# A nanobody against the glutamate mutase sigma subunit

The target is the glutamate mutase sigma subunit from Alphaproteobacteria, or possibly one domain of it: MVDNAALPRATGAAINKTLITGVIGSDTHIVGNRILSIALENAGFKVIALGALTPAADFIKAAIETAADAILVSSLYGLGELDCRGFREQCIEAGLDDILLYVGGNLVVGKRSWEETERTFLGMGFDRAFPPGTRTDAVIDALNCDFTTRSALVSST

The starting binder is a nanobody of 119 residues: QVQLQESGGGLVQAGGSLRLSCAASGTILRGLVMGWYRQAPGKQREWVAGILSKGPAGYADFVKGRFTISRDNAKNTVFLQMNSLKPEDTAVYYCNRVVGPYDGSGFPWGKGTQVTVSS

Predicted structure:
Amino acid sequence: MVDNAALPRATGAAINKTLITGVIGSDTHIVGNRILSIALENAGFKVIALGALTPAADFIKAAIETAADAILVSSLYGLGELDCRGFREQCIEAGLDDILLYVGGNLVVGKRSWEETERTFLGMGFDRAFPPGTRTDAVIDALNCDFTTRSALVSST
Amino acid sequence: QVQLQESGGGLVQAGGSLRLSCAASGTILRGLVMGWYRQAPGKQREWVAGILSKGPAGYADFVKGRFTISRDNAKNTVFLQMNSLKPEDTAVYYCNRVVGPYDGSGFPWGKGTQVTVSS
Repeated sequence: MVDNAALPRATGAAINKTLITGVIGSDTHIVGNRILSIALENAGFKVIALGALTPAADFIKAAIETAADAILVSSLYGLGELDCRGFREQCIEAGLDDILLYVGGNLVVGKRSWEETERTFLGMGFDRAFPPGTRTDAVIDALNCDFTTRSALVSST
Repeated sequence: QVQLQESGGGLVQAGGSLRLSCAASGTILRGLVMGWYRQAPGKQREWVAGILSKGPAGYADFVKGRFTISRDNAKNTVFLQMNSLKPEDTAVYYCNRVVGPYDGSGFPWGKGTQVTVSS
């Protein structure tokens, strides 16, 4: 654990945040993503839910059109590494350099540990990866934490 | 596999300056919030500074006005310019992603670079 006590404290971090949700690739499993989208709306976020069968380009197009603050990708077929490859680079090419990127779902392939899987997705440029079975309140807590941290950095300039 | 390599440390007199560098391989830093941390013997690693990809930077109070974080996204590198150094700045300095208080932990830590400030 790193001591972040010296990080500046943020105020008002979650207000007016727009989130893009969807299930990437050829994945038709939508129920968990819909549950996530509803929970995010109930927490006060504006959610643009793209549903299933969403190519990476559609996430990015939606984020541009809505000036989104974060993209939350679900992958449930076990093809997440392939489907998510290049995602951060596409965000950067589109001018979304600082957009928060999360990924979750059935991400573990074969006998890989969660720790190895997490490092793979973080190495692709996702800000967070969530293990299978992660509750929606944990995702909401992570969003609030990350938005608070970023707001604190801006405020301290 | 992500690897971070810190360099630029050394021995310097109080009031002096050093410029630290952090080079990354196995990832693109450009889209990430990056930061510098330091660890003195017997203490926890503590956040020093952070920078968003497009500019805004923040600093711990104990270094504000003396340190400047910057980045060169084309070279996949982050820097820490340290001016007006004090003996209490003596520590091993590390770079990593700036993440929240929970374990969405950053990349594997590098070896760091030793900064020693003599009085």

The site on the target spans helical stretches around R88–I92, R119–G123 and C145–L153, the strand residue R128, and loops carrying D97, D98 and G125–D127. It mixes acidic, basic and nonpolar side chains with exposed backbone. The nanobody meets it with all three CDR loops, while its framework touches the target's N-terminal tail. Numbering runs sequentially along each chain and follows no antibody scheme.

All structures here are predictions, and every effect on binding is computed from the modelled interface, not measured. Each step edits the incumbent, the best design so far.

## 1. R97V

Binder R97, in CDR3, forms a salt bridge with target D127 and hydrogen bonds to the backbone of target F126 and D127. Replacing it with valine is predicted to destabilize the complex severely, and the variant cannot be placed reliably on the target. A short hydrocarbon side chain offers neither charge nor hydrogen-bond donors, which probably explains the loss. The starting design remains the incumbent.

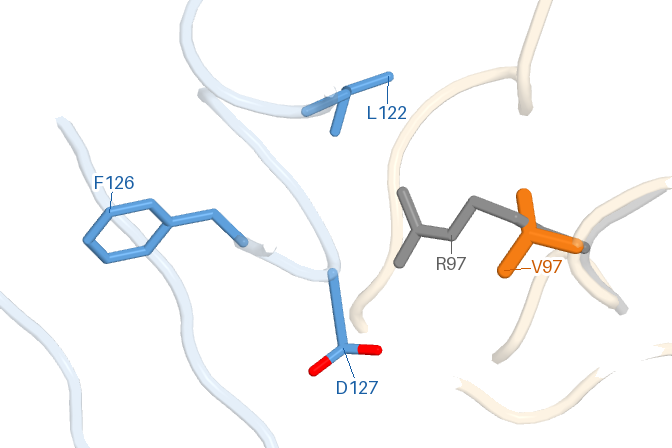
R97V laid onto the earlier design's pose near target L122, F126 and D127, with the old side chain gray, the new one orange and target residues blue. Only one of the repeated predictions is pictured each time, with dashes for its possible hydrogen bonds; the text goes by what most predictions agree on, which may be fewer bonds.

## 2. P56Y

In CDR2, binder P56 rests against target V154. Tyrosine here is predicted to leave stability about the same, and the edit is not kept. Y56 still lies against V154, suggesting that either ring can supply the nonpolar contact. Elsewhere, gains and losses may cancel: the backbone of binder V99 gains a hydrogen bond to target R128, while binder L52 loses contact with target D98.

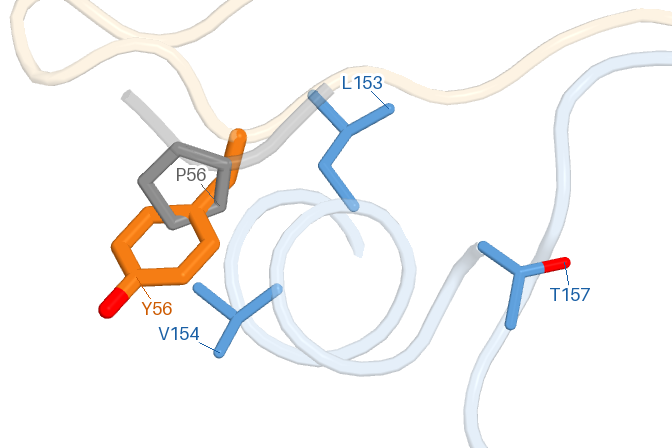
P56Y with target L153, V154 and T157.

## 3. R97I and V99Y

Isoleucine replaces binder R97, the partner of target D127, and tyrosine replaces binder V99, which only grazes target N4. The pair is predicted to destabilize the complex greatly and is dropped. No dependable binding geometry emerges. Losing arginine could suffice, given step 1, so the effect of V99Y is unknown.

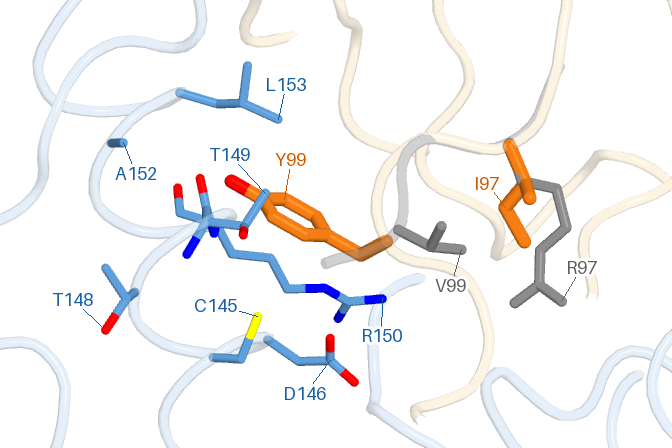
V99Y and R97I laid onto the earlier design's pose, with target C145, D146, T148, T149, R150, A152 and L153.

## 4. R97Y

Tyrosine, long and tipped with a hydroxyl, takes over from binder R97 against target F126 and D127. Strong destabilization is predicted, and the incumbent stays. The binder's placement is again uncertain. A neutral hydroxyl on a rigid ring apparently cannot replace a flexible, charged group that donates several hydrogen bonds.

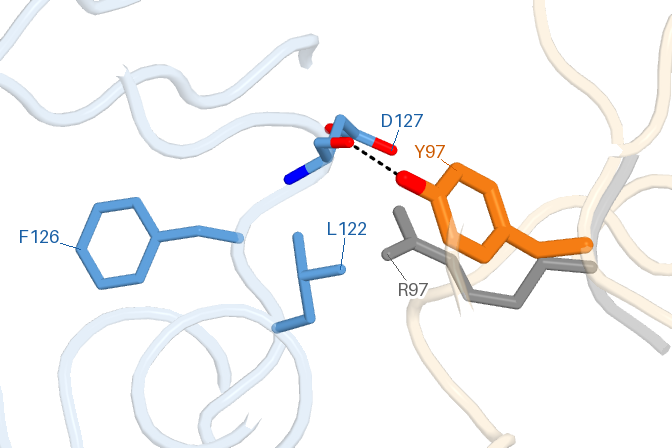
R97Y with target L122, F126 and D127.

## 5. L52M

Binder L52, in CDR2, contacts target D98 and L153. Methionine is predicted to stabilize the complex, and this variant becomes the incumbent. M52 keeps those neighbors and also reaches target R150. Its longer, unbranched chain probably adapts better to the surface, where the hydrocarbon stem of an arginine can serve as a packing partner.

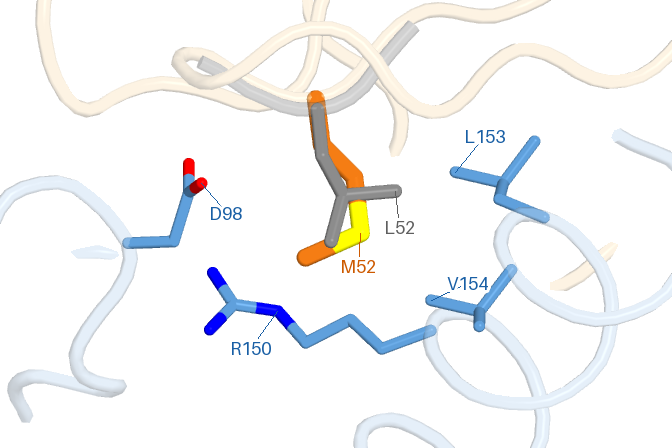
L52M with target D98, R150, L153 and V154.

## 6. T27S

Binder T27, in CDR1, sits against target G123 and hydrogen bonds to its backbone. Trimming it to serine is predicted to destabilize the complex, so threonine stays. S27 still touches G123, but the hydrogen bond is gone. Threonine's methyl group may restrict rotation and keep the hydroxyl aimed at the backbone.

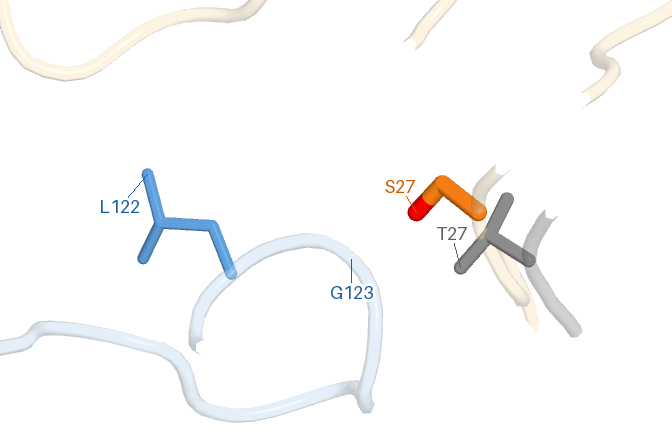
T27S with target L122 and G123.

## 7. L32I and R97Y

Binder L32, in CDR1, lies against target G125. In this incumbent, binder R97 pairs with target D127 and bonds to the backbone of target L122 and F126. Changing them to isoleucine and tyrosine is predicted to destabilize the complex sharply, and neither edit is kept. The modelled arrangement is too uncertain to interpret. R97Y was already damaging alone, so L32I cannot be judged.

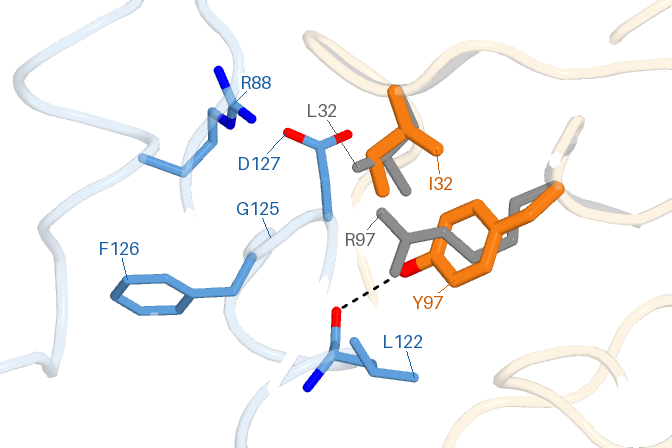
R97Y and L32I with target R88, L122, G125, F126 and D127.

## 8. K54S and P56S

Both edits put serine in CDR2. Binder K54 touches target D97 and hydrogen bonds to the backbone of target G95, while its own backbone bonds to target D98. Binder P56 contacts target V154. Together the edits are predicted to destabilize the complex, leaving the incumbent in place.

S54 keeps the backbone bond and adds a side-chain bond to D98, whereas S56 leaves V154 and only brushes target L153. The salt bridge from binder R30 to target D97 and the contact of binder F107 with target L122 also vanish, although binder D103 now pairs with target R128. This step alone cannot apportion the cost.

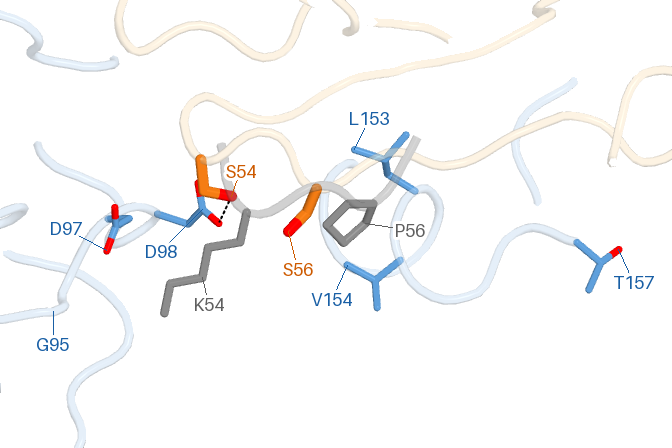
K54S and P56S with target G95, D97, D98, L153, V154 and T157.

## 9. P56N and R97Y

Asparagine replaces binder P56 beside target V154, and tyrosine replaces binder R97 beside target D127. The prediction is a far less stable complex, and the pair is discarded. With no trustworthy geometry, and the missing arginine a sufficient explanation, little can be learned about asparagine.

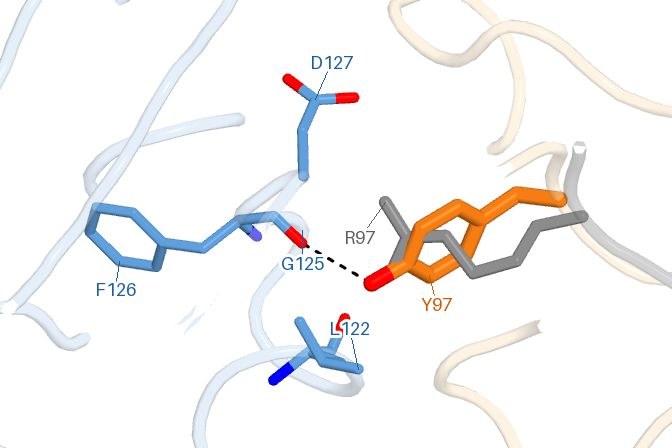
R97Y with target L122, G125, F126 and D127.

## 10. R97Y with M52 in place

R97Y is now made alone in the M52 incumbent, where binder R97 engages target L122, F126 and D127. It is predicted to destabilize the complex heavily and is not adopted. The binder finds no convincing position, showing that this edit needs no help from L32I or P56N to produce the outcomes of steps 7 and 9.

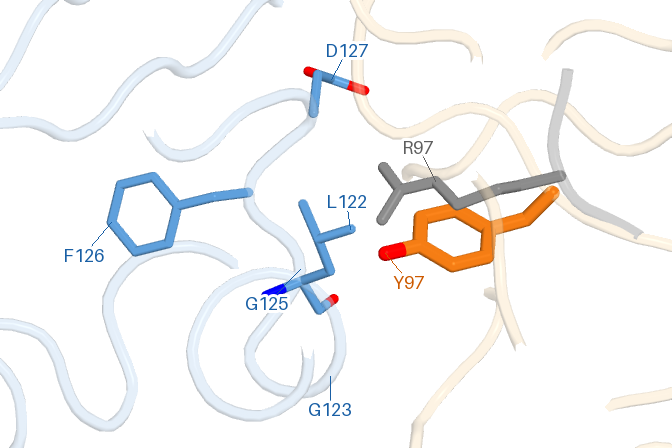
R97Y laid onto the earlier design's pose, with target L122, G123, G125, F126 and D127.

## 11. R97S

Serine offers a small polar alternative to binder R97 at target D127 and the nearby backbone. A large loss of stability is predicted, so arginine stays. Once more the docking is unreliable. Since small, large, polar and nonpolar neutral residues all fare badly, the position probably needs charge and reach together.

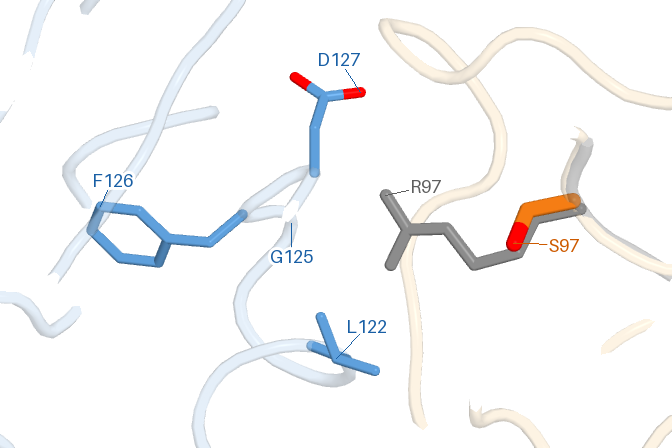
R97S with target L122, G125, F126 and D127.

## 12. K54S

Binder K54, which contacts target G95, D97 and D98, now becomes serine on its own. The edit is predicted to stabilize the complex and joins M52 in the incumbent. S54 gives up G95 and D97 but bonds to D98 through both backbone and side chain. Binder W47 also gains a backbone bond with target D3.

A short hydroxyl may hold the carboxylate at less cost than ordering a long lysine. The comparison also implicates P56S in step 8, perhaps through the lost contact with target V154.

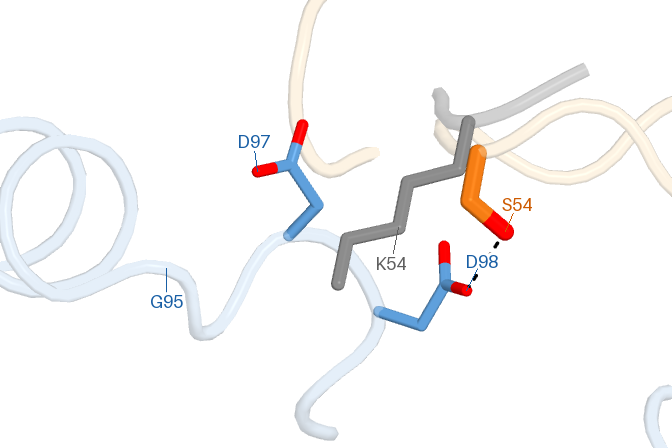
K54S with target G95, D97 and D98.

## 13. L32V

In this incumbent, binder L32 only skims target R88, G125 and D127. Shortening it to valine is predicted to destabilize the complex, and leucine is retained. V32 makes no consistent contact with the target. Such light contacts explain the result only partly; leucine may also support the shape of CDR1.

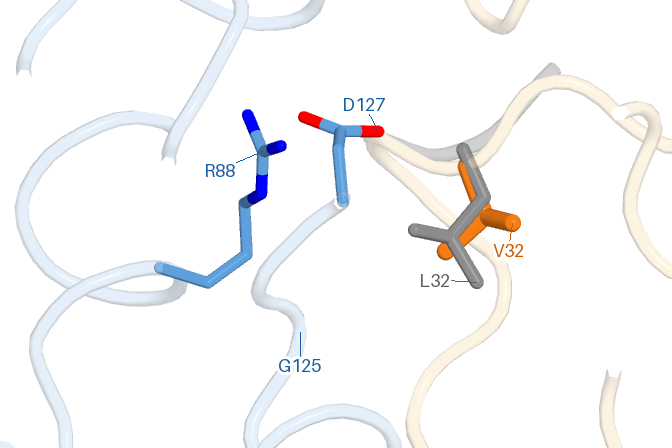
L32V with target R88, G125 and D127.

## 14. R30G and G31R

These edits move an arginine one place along CDR1. Binder R30 lies against target I92 and forms a salt bridge with target D97, while the backbone of binder G31 bonds to target R88. The exchange is predicted to destabilize the complex greatly and is rejected.

G30 has no lasting contact. R31 meets target R88, E89 and I92 and pairs with E89, but the binder shifts and loses framework contacts with target V2 and D3. Bulk at position 31 may displace the loop, though neither edit is isolated. A new salt bridge evidently does not guarantee a better interface.

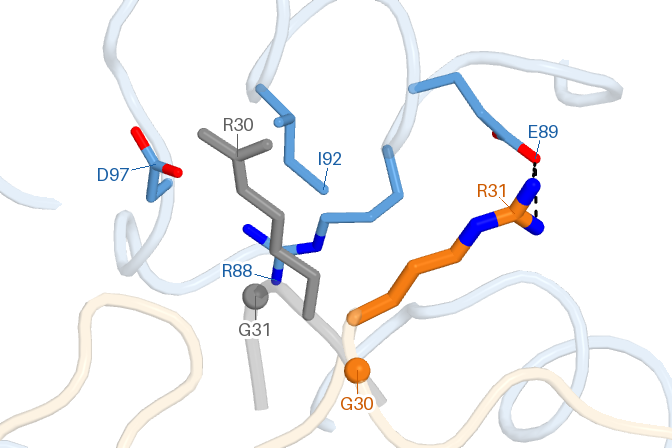
G31R and R30G with target R88, E89, I92 and D97.

## 15. S54D

Binder S54 hydrogen bonds to target D98. With aspartate in its place, the complex is predicted to be much less stable, so serine stays. The bonds to D98 disappear, as do framework contacts with the target's tail. Repulsion is the likely cause, since a carboxylate now faces another carboxylate where a donor used to be.

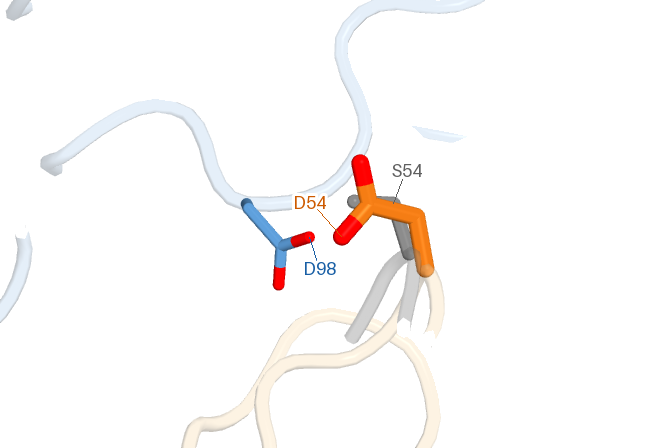
S54D with target D98.

## 16. R30A and S105G

Binder R30, which contacts target I92 and D97, becomes alanine. Binder S105, in CDR3 and just within reach of target E118, L122 and R128, becomes glycine. The pair is predicted to stabilize the complex, and both edits enter the incumbent.

A30 keeps the I92 contact without the salt bridge, and G105 makes no regular contact. The contacts do not explain the gain, and neither edit can take sole credit. Framework contacts with target V2 and D3 are lost here too, so their loss alone probably does not account for steps 14 and 15.

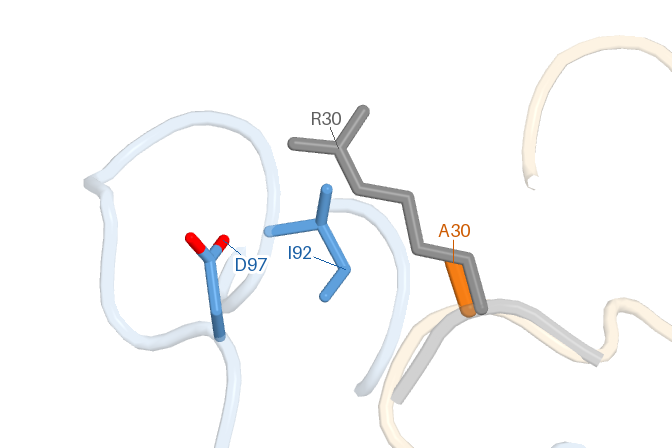
R30A with target I92 and D97.

## 17. R97K

Binder R97 now leans on target L122 and hydrogen bonds to the backbone of target D127. Lysine, which keeps the charge, is predicted to destabilize the complex, though less drastically than the neutral replacements did in earlier designs. It is not kept. K97 touches D127 and bonds to the backbone of target F126 and D127, but leaves L122. A long cation seems to preserve the docking, while arginine's broad, flat tip probably fits better.

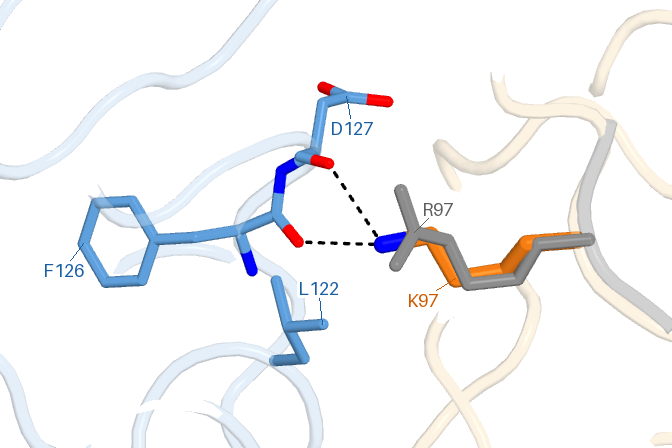
R97K with target L122, F126 and D127.

## 18. F107L

Binder F107, in CDR3, lies against target L122. Predicted stability falls with leucine, and the incumbent stands. L107 no longer holds contact with the target, and binder L32 and P56 lose their contacts with target G125 and V154. The aromatic ring probably supplies reach that helps seat the whole binder.

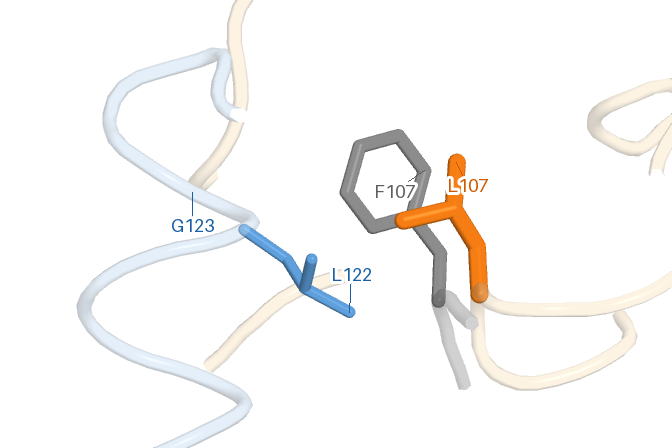
F107L with target L122 and G123.

## The resulting design

The best design comes from step 16 and carries R30A, L52M, K54S and S105G: QVQLQESGGGLVQAGGSLRLSCAASGTILAGLVMGWYRQAPGKQREWVAGIMSSGPAGYADFVKGRFTISRDNAKNTVFLQMNSLKPEDTAVYYCNRVVGPYDGGGFPWGKGTQVTVSS

Its interface is modelled with confidence, and the complex is predicted to be far more stable than the starting one.

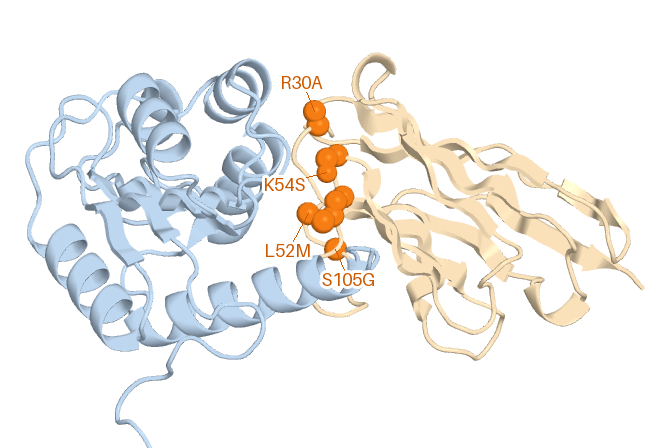
The whole final complex, with the target pale blue, the binder pale orange and side chains that differ from the start as orange spheres.

## What this target wants from a binder

Above all, the predictions favor arginine at binder position 97, facing target L122 and the F126–D127 loop. Around it they favor phenylalanine at 107 against target L122, threonine at 27 bonding to target G123, and leucine at 32 over target G125.

In CDR2, they favor flexible methionine at 52 against target D98, R150 and L153, serine at 54 bonding to D98, and a residue at 56 that keeps contact with target V154, as proline and tyrosine do. Alanine at 30, against target I92, and glycine at 105 are favored as a pair.

The predictions argue against neutral residues at binder position 97, an acid at 54, moving the CDR1 arginine from 30 to 31, and trimming the side chains at 27, 32, 56 or 107.